Engineer: The target is acyl carrier protein from Sphingomonas: MLDRLGLGGDGDEIEAIEDVERDFHVKIETTTAIEWRTVGDVYNALLLVLPDYVKAQPTTWRRFCRALCQVTGDDPEAVGRDTILIGRPWGVIAGIRRLFGR

The starting design is a 72-residue minibinder: SEAEIAALKDRLKKLNLYHMRLRIYLEQVQYGGEPIDPKTGRPYTAAELQKLIDEVAAEIEKVKKELEAANQ

The predicted pose of the binder on its target:
Amino acid sequence: MLDRLGLGGDGDEIEAIEDVERDFHVKIETTTAIEWRTVGDVYNALLLVLPDYVKAQPTTWRRFCRALCQVTGDDPEAVGRDTILIGRPWGVIAGIRRLFGR
Amino acid sequence: SEAEIAALKDRLKKLNLYHMRLRIYLEQVQYGGEPIDPKTGRPYTAAELQKLIDEVAAEIEKVKKELEAANQ
């Protein structure tokens, strides 16, 4: 199971949320976003605005993961509710990229 | 107008999400992590993050007041 999403660039968390909103045709309320840490936190926020018939579909979780992962290219099948939203590894990946000249 | 209200709501959404990212980074620093600013390639400090959080919180309140006024 994926420990963390590859979000952490400038504004990519906004793009990820907007991709979800676009896919589900809803506006996710962000008033509690200060409390969000995991993919499950965003999913719970999505559930608050989804119609009941959409929430009842067994495929809604994977549909959400596919939309959320569009900007980073993470594998949506590997995403769990405890996957950390802002998951760029602490100090390591940015350093590796600089060393390899990217 | 509806356009002004939509723009303010969009701005508020973006500020709320940025605020979330800064808070997560501050927690990482407090646990010994080194979250990297992707624009500079250098780690944030806790003091820097707290200052940014305070500035974003103030901007959020400003936008909320503008939104309230636009609804009158």

How does it sit?

Analyst: Every structure and outcome here is computed, with nothing measured. The binder's first helix lies across target helices and loops. Its Leu17 and Met20 meet target Trp36, while its Lys13 and Arg21 pair with target glutamates.

Engineer: Binder Arg21 forms a salt bridge with target Glu13 and hydrogen-bonds to the target's Gly9 backbone. How would you describe the impact of Arg21Val on binding?

Analyst: Positive, most likely, so this becomes the reference, our running best. Valine rests against target Gly9, Glu13 and Ile86, and binder Glu27 reaches target Arg37. Compact nonpolar packing may suit this spot better than an ion pair.

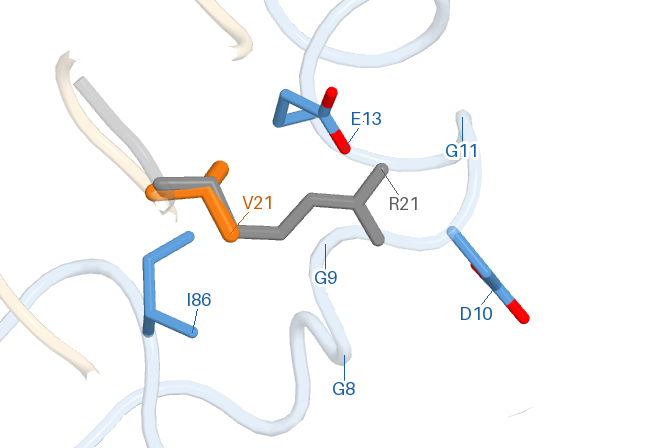
Arg21Val near target Gly9, Glu13 and Ile86, with the old side chain gray, the new orange and target residues blue. Throughout, dashed lines are the polar contacts of just the one model drawn; the text follows the consensus of the predictions, so the two can differ.

Engineer: Binder Asp10, on the first helix, sits near the similarly charged target Glu18. Could Asp10Glu weaken the interaction?

Analyst: Unlikely; it should stay similar, and the reference stands. Glutamate keeps the negative charge, so any repulsion presumably remains.

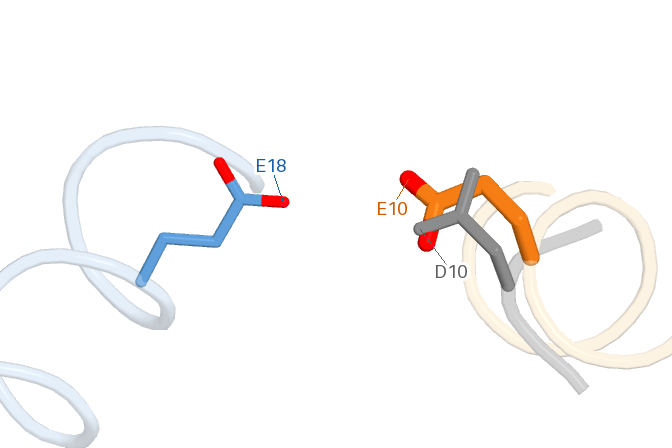
Asp10Glu beside target Glu18.

Engineer: Pro38, in the binder's loop, touches target Asp10. Predict the consequence of Pro38His for target engagement.

Analyst: Probably no change, so proline stays. Histidine keeps that contact, touches target Trp90 and hydrogen-bonds to the target's Gly8 backbone, without evident benefit.

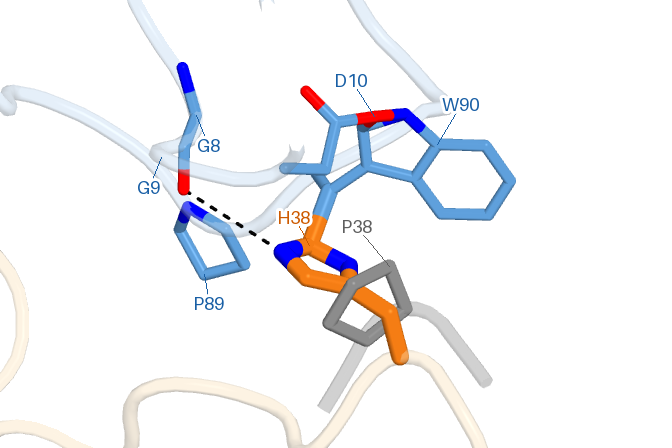
Pro38His near target Gly8, Asp10 and Trp90.

Engineer: Binder Lys13 pairs with target Glu18 and Glu21, and Ile36 in the binder's loop shares a backbone hydrogen bond with target Pro89. Were the binder to carry Lys13Leu + Ile36Glu, how would it fare?

Analyst: Likely far worse than the reference. No reliable binding arrangement emerges. Losing lysine's salt bridges could explain that, though either edit may be responsible.

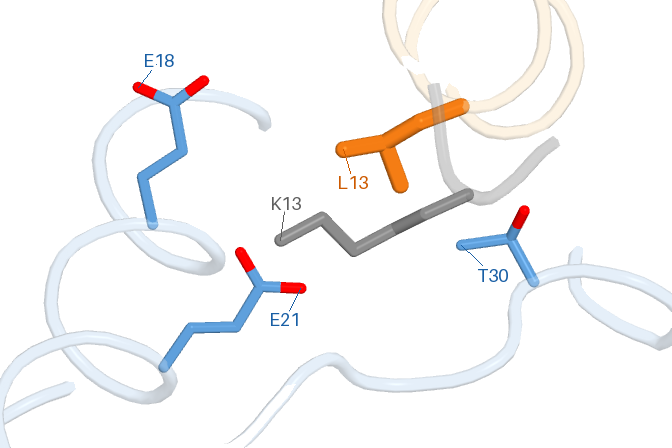
Lys13Leu near target Glu18, Glu21 and Thr30.

Engineer: On the binder's first helix, Asn16 hydrogen-bonds to target Thr30, and Met20 touches target Ala33 and Trp36. Does the Asn16Gln + Met20His variant lose affinity?

Analyst: Yes, a large loss is predicted, and its placement is uncertain. The longer glutamine may misalign the hydrogen bonds, or histidine may be too polar to replace methionine.

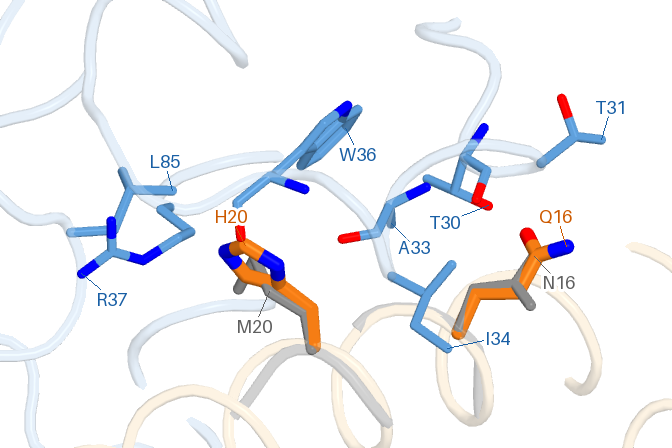
Asn16Gln + Met20His overlaid on the reference pose, near target Thr30, Ala33 and Trp36.

Engineer: Val56 and Ala58, on the binder's second helix, have no lasting target contact. What impact would Val56Thr + Ala58Glu have on binding?

Analyst: Positive, most likely, and both edits join the reference. Neither new residue steadily touches the target, so contacts don't explain the gain.

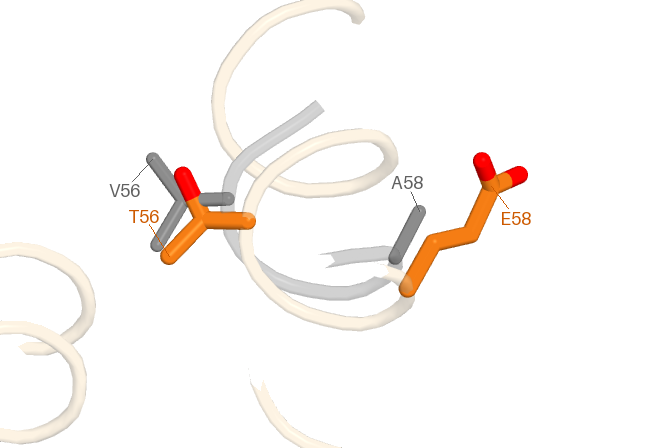
Val56Thr + Ala58Glu, with no target residue close enough to draw.

Engineer: Binder Val21 touches target Gly9 and Glu13; binder Tyr25, one turn along, hydrogen-bonds to the target's Gly8 backbone. Could Val21Ile + Tyr25Val weaken the interaction?

Analyst: Yes, it likely weakens it greatly. Isoleucine adds target Ile86 and Val92, and valine meets target Pro89, but the binder shifts and loses contacts elsewhere. Extra bulk at 21 or the missing hydrogen bond may be the cause.

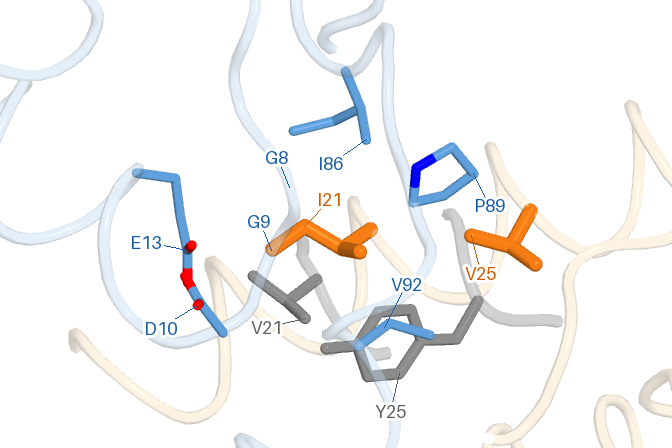
Val21Ile + Tyr25Val near target Gly8, Glu13, Ile86 and Pro89.

Engineer: Binder Asp10 lies near target Glu18, which binder Lys13 pairs with. Predict the consequence of Asp10Val + Lys13Gly.

Analyst: Probably much weaker engagement. Valine makes no lasting contact, glycine only grazes target Thr30, and the pose moves. The lost salt bridges, or glycine's tendency to loosen helices, may outweigh any relief from repulsion.

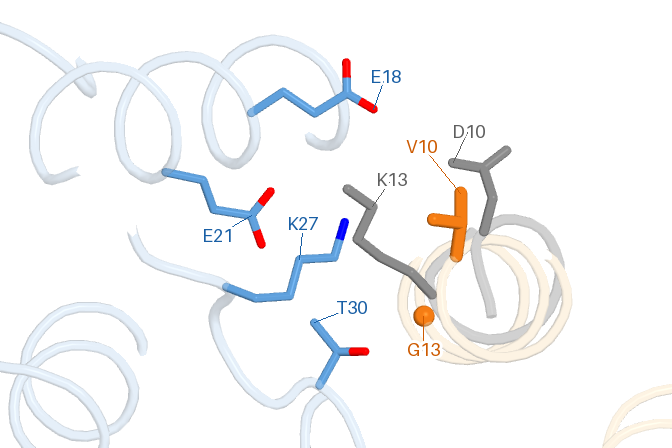
Asp10Val + Lys13Gly near target Glu18, Glu21 and Thr30.

Engineer: On the binder's first helix, Lys14 touches target Ile14, and Arg23 touches target Ile34 near the target's positive Arg37. How would Lys14Glu + Arg23Glu fare?

Analyst: Likely on par with the reference, which stays. Both glutamates keep the isoleucine contacts, and binder Met20 and Ile24 gain packing. Neither edited position appears to need a positive charge.

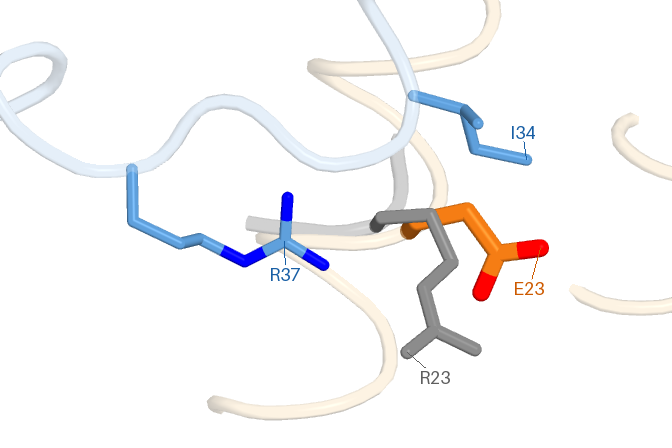
Arg23Glu beside target Ile34 and Arg37.

Engineer: Binder Lys13 has its salt bridges, and binder Leu17 nestles among target Ile14, Ile17, Thr30 and Trp36. Does the Lys13Tyr + Leu17Arg variant lose affinity?

Analyst: Yes, predicted affinity falls sharply, with no dependable pose. Putting a charge into that largely nonpolar patch is probably costly, though the salt bridges are removed too.

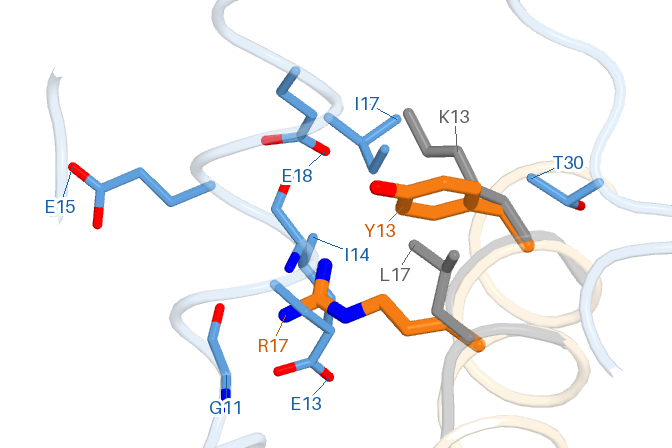
Lys13Tyr + Leu17Arg overlaid on the reference pose, near target Ile14, Ile17 and Glu18.

Engineer: Binder Met20 lies against target Ala33 and Trp36. How would you describe the impact of Met20Gln alone?

Analyst: Strongly negative, most likely. Glutamine touches target Ala33 and Ile34 and hydrogen-bonds to the target's Trp36 backbone. That bond apparently cannot make up for methionine's nonpolar packing against the tryptophan.

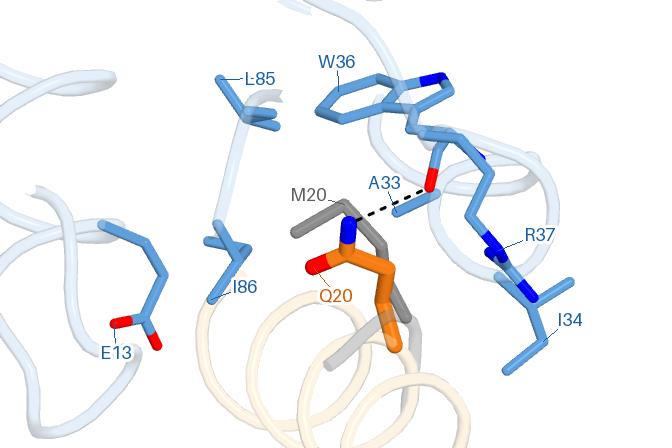
Met20Gln near target Ala33, Ile34 and Trp36.

Engineer: Binder Leu17 occupies the patch by target Trp36, and binder His19 touches target Ile34. Could Leu17Phe + His19Tyr weaken the interaction?

Analyst: Unlikely; it should strengthen it, and both edits enter the reference. Phenylalanine keeps leucine's partners and adds target Glu13, while tyrosine stays on target Ile34. Binder Lys13 loses its bridge to target Glu21. The larger rings may fill the interface better, but neither can be credited separately.

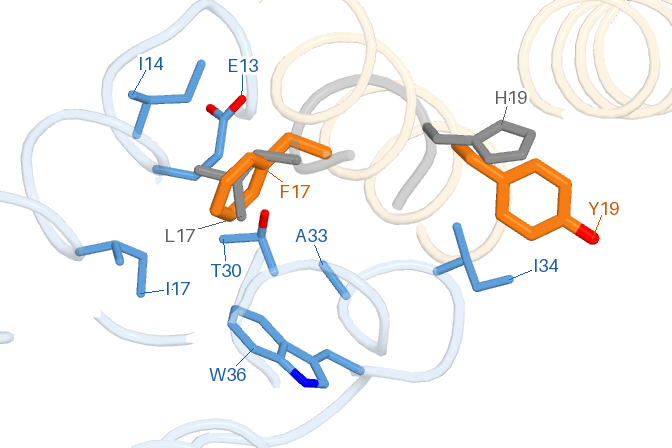
Leu17Phe + His19Tyr near target Glu13, Ile14, Ile34 and Trp36.

Engineer: Binder Met20 now touches target Glu13 and Trp36, while binder Tyr25 contacts target Gly8 and Ile86. Predict the consequence of Met20Phe + Tyr25Asp.

Analyst: Probably far weaker engagement, with no convincing placement. A rigid ring may not fit where methionine bends, and aspartate lacks tyrosine's reach and packing surface.

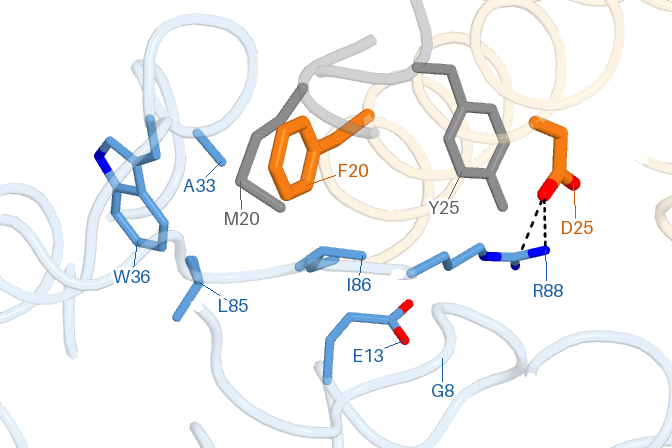
Met20Phe + Tyr25Asp near target Gly8, Trp36 and Ile86.

Engineer: Binder Phe17 fills the nonpolar patch, and Ile24 on the same helix meets target Arg37 and Ile86. Were the binder to carry Phe17His + Ile24Leu, how would it fare?

Analyst: Likely much worse than the reference, and its pose is unresolved. Histidine may be too polar for the patch, or leucine's different branching may fit poorly.

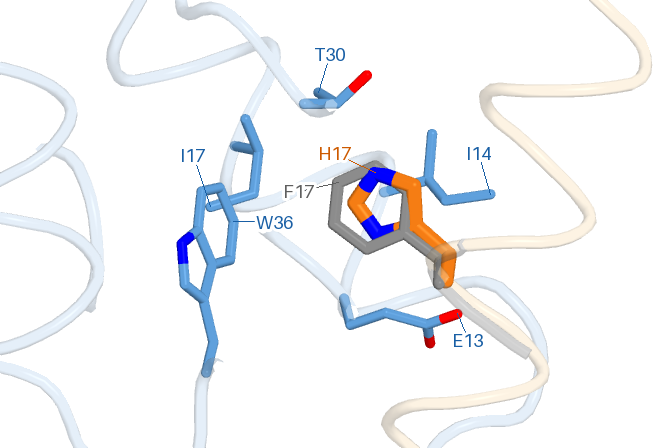
Phe17His overlaid on the reference pose, near target Ile14, Ile17 and Trp36.

Engineer: Binder Phe17 sits in that patch, while binder Ile36 just brushes target Pro89 and Trp90. Does the Phe17Tyr + Ile36Lys variant lose affinity?

Analyst: Yes, the expected loss is large. Tyrosine keeps phenylalanine's partners and adds target Ala33, and lysine grazes target Trp90. But the binder shifts, and its Tyr25 loses target Gly8 and Ile86. Accommodating the hydroxyl may displace the helix, although the loop's new charge could contribute.

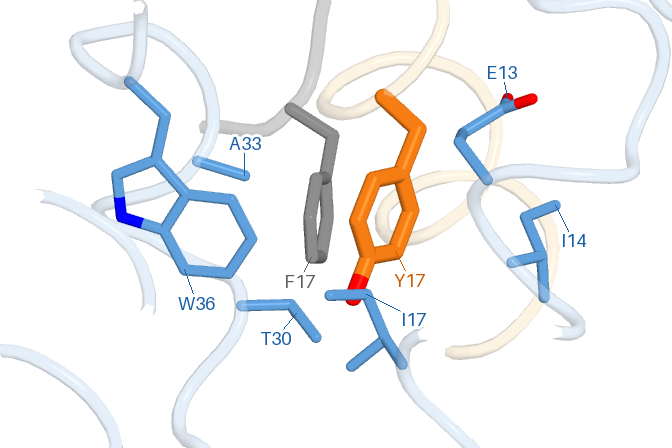
Phe17Tyr near target Ile17, Ala33 and Trp36.

Engineer: Binder Tyr25 contacts target Gly8 and Ile86, and Ile60 on the binder's second helix skims target Ile34. What impact would Tyr25Trp + Ile60Leu have?

Analyst: Negative, most likely. Tryptophan still meets target Ile86, and leucine remains peripheral. The hydrogen bond to target Gly8 disappears, suggesting that tyrosine's hydroxyl matters, though the two edits aren't separated.

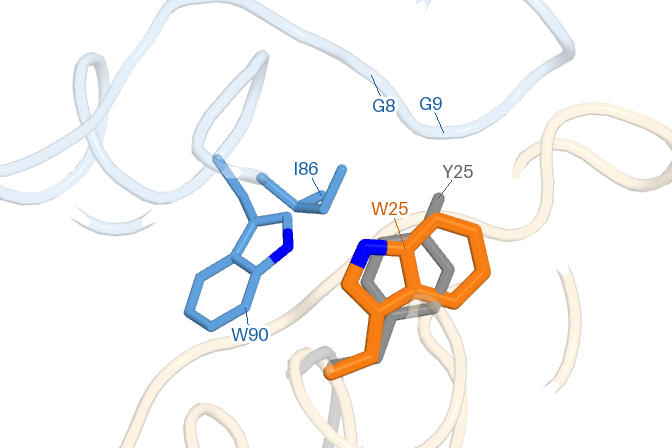
Tyr25Trp near target Gly8, Ile86 and Trp90.

Engineer: Binder Lys13 pairs with target Glu18 and touches target Thr30; binder Arg23 now only brushes target Ile34. Could Lys13Glu + Arg23Met weaken the interaction?

Analyst: Yes, it likely weakens it severely. Methionine meets target Arg37. Glutamate pairs with target Lys27 and hydrogen-bonds to target Thr30, but loses the bridge to target Glu18 and sits near target Glu21. Those acidic neighbors plausibly prefer lysine.

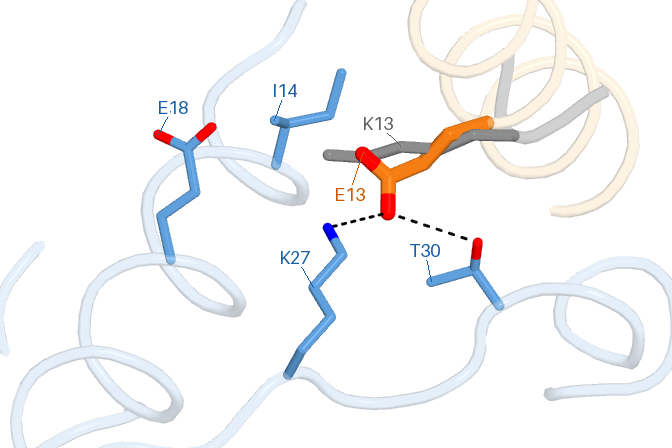
Lys13Glu near target Glu18, Lys27 and Thr30.

Engineer: Which design comes out best?

Analyst: The one carrying Arg21Val, Val56Thr + Ala58Glu and Leu17Phe + His19Tyr, predicted to be far better than the start, with a confidently modelled interface: SEAEIAALKDRLKKLNFYYMVLRIYLEQVQYGGEPIDPKTGRPYTAAELQKLIDETAEEIEKVKKELEAANQ

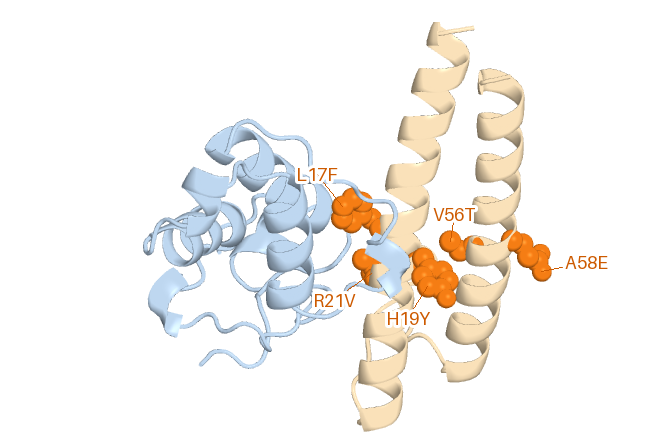
The final complex, with the target pale blue, the binder pale orange and side chains that differ from the start as orange spheres.

Engineer: What does this target want from a binder?

Analyst: The predictions favor a nonpolar strip on the binder's first helix: Phe17 against target Ile14, Ile17 and Trp36, flexible Met20 against the same tryptophan, and compact Val21 with Ile24 against target Ile86. Around it, they favor positive Lys13 by target Glu18, Tyr19 on target Ile34, Glu27 by target Arg37, and Asn16 and Tyr25 hydrogen-bonding to the target's backbone at Thr30 and Gly8. Binder positions 10, 14, 23 and 38 look more tolerant.

They argue most directly against glutamine at binder position 20. Replacing the binder's Lys13 or Tyr25, or putting polar groups at its position 17, also looks unfavorable, though that evidence comes from paired edits. Extra contacts alone don't ensure better predicted binding, especially when the pose shifts.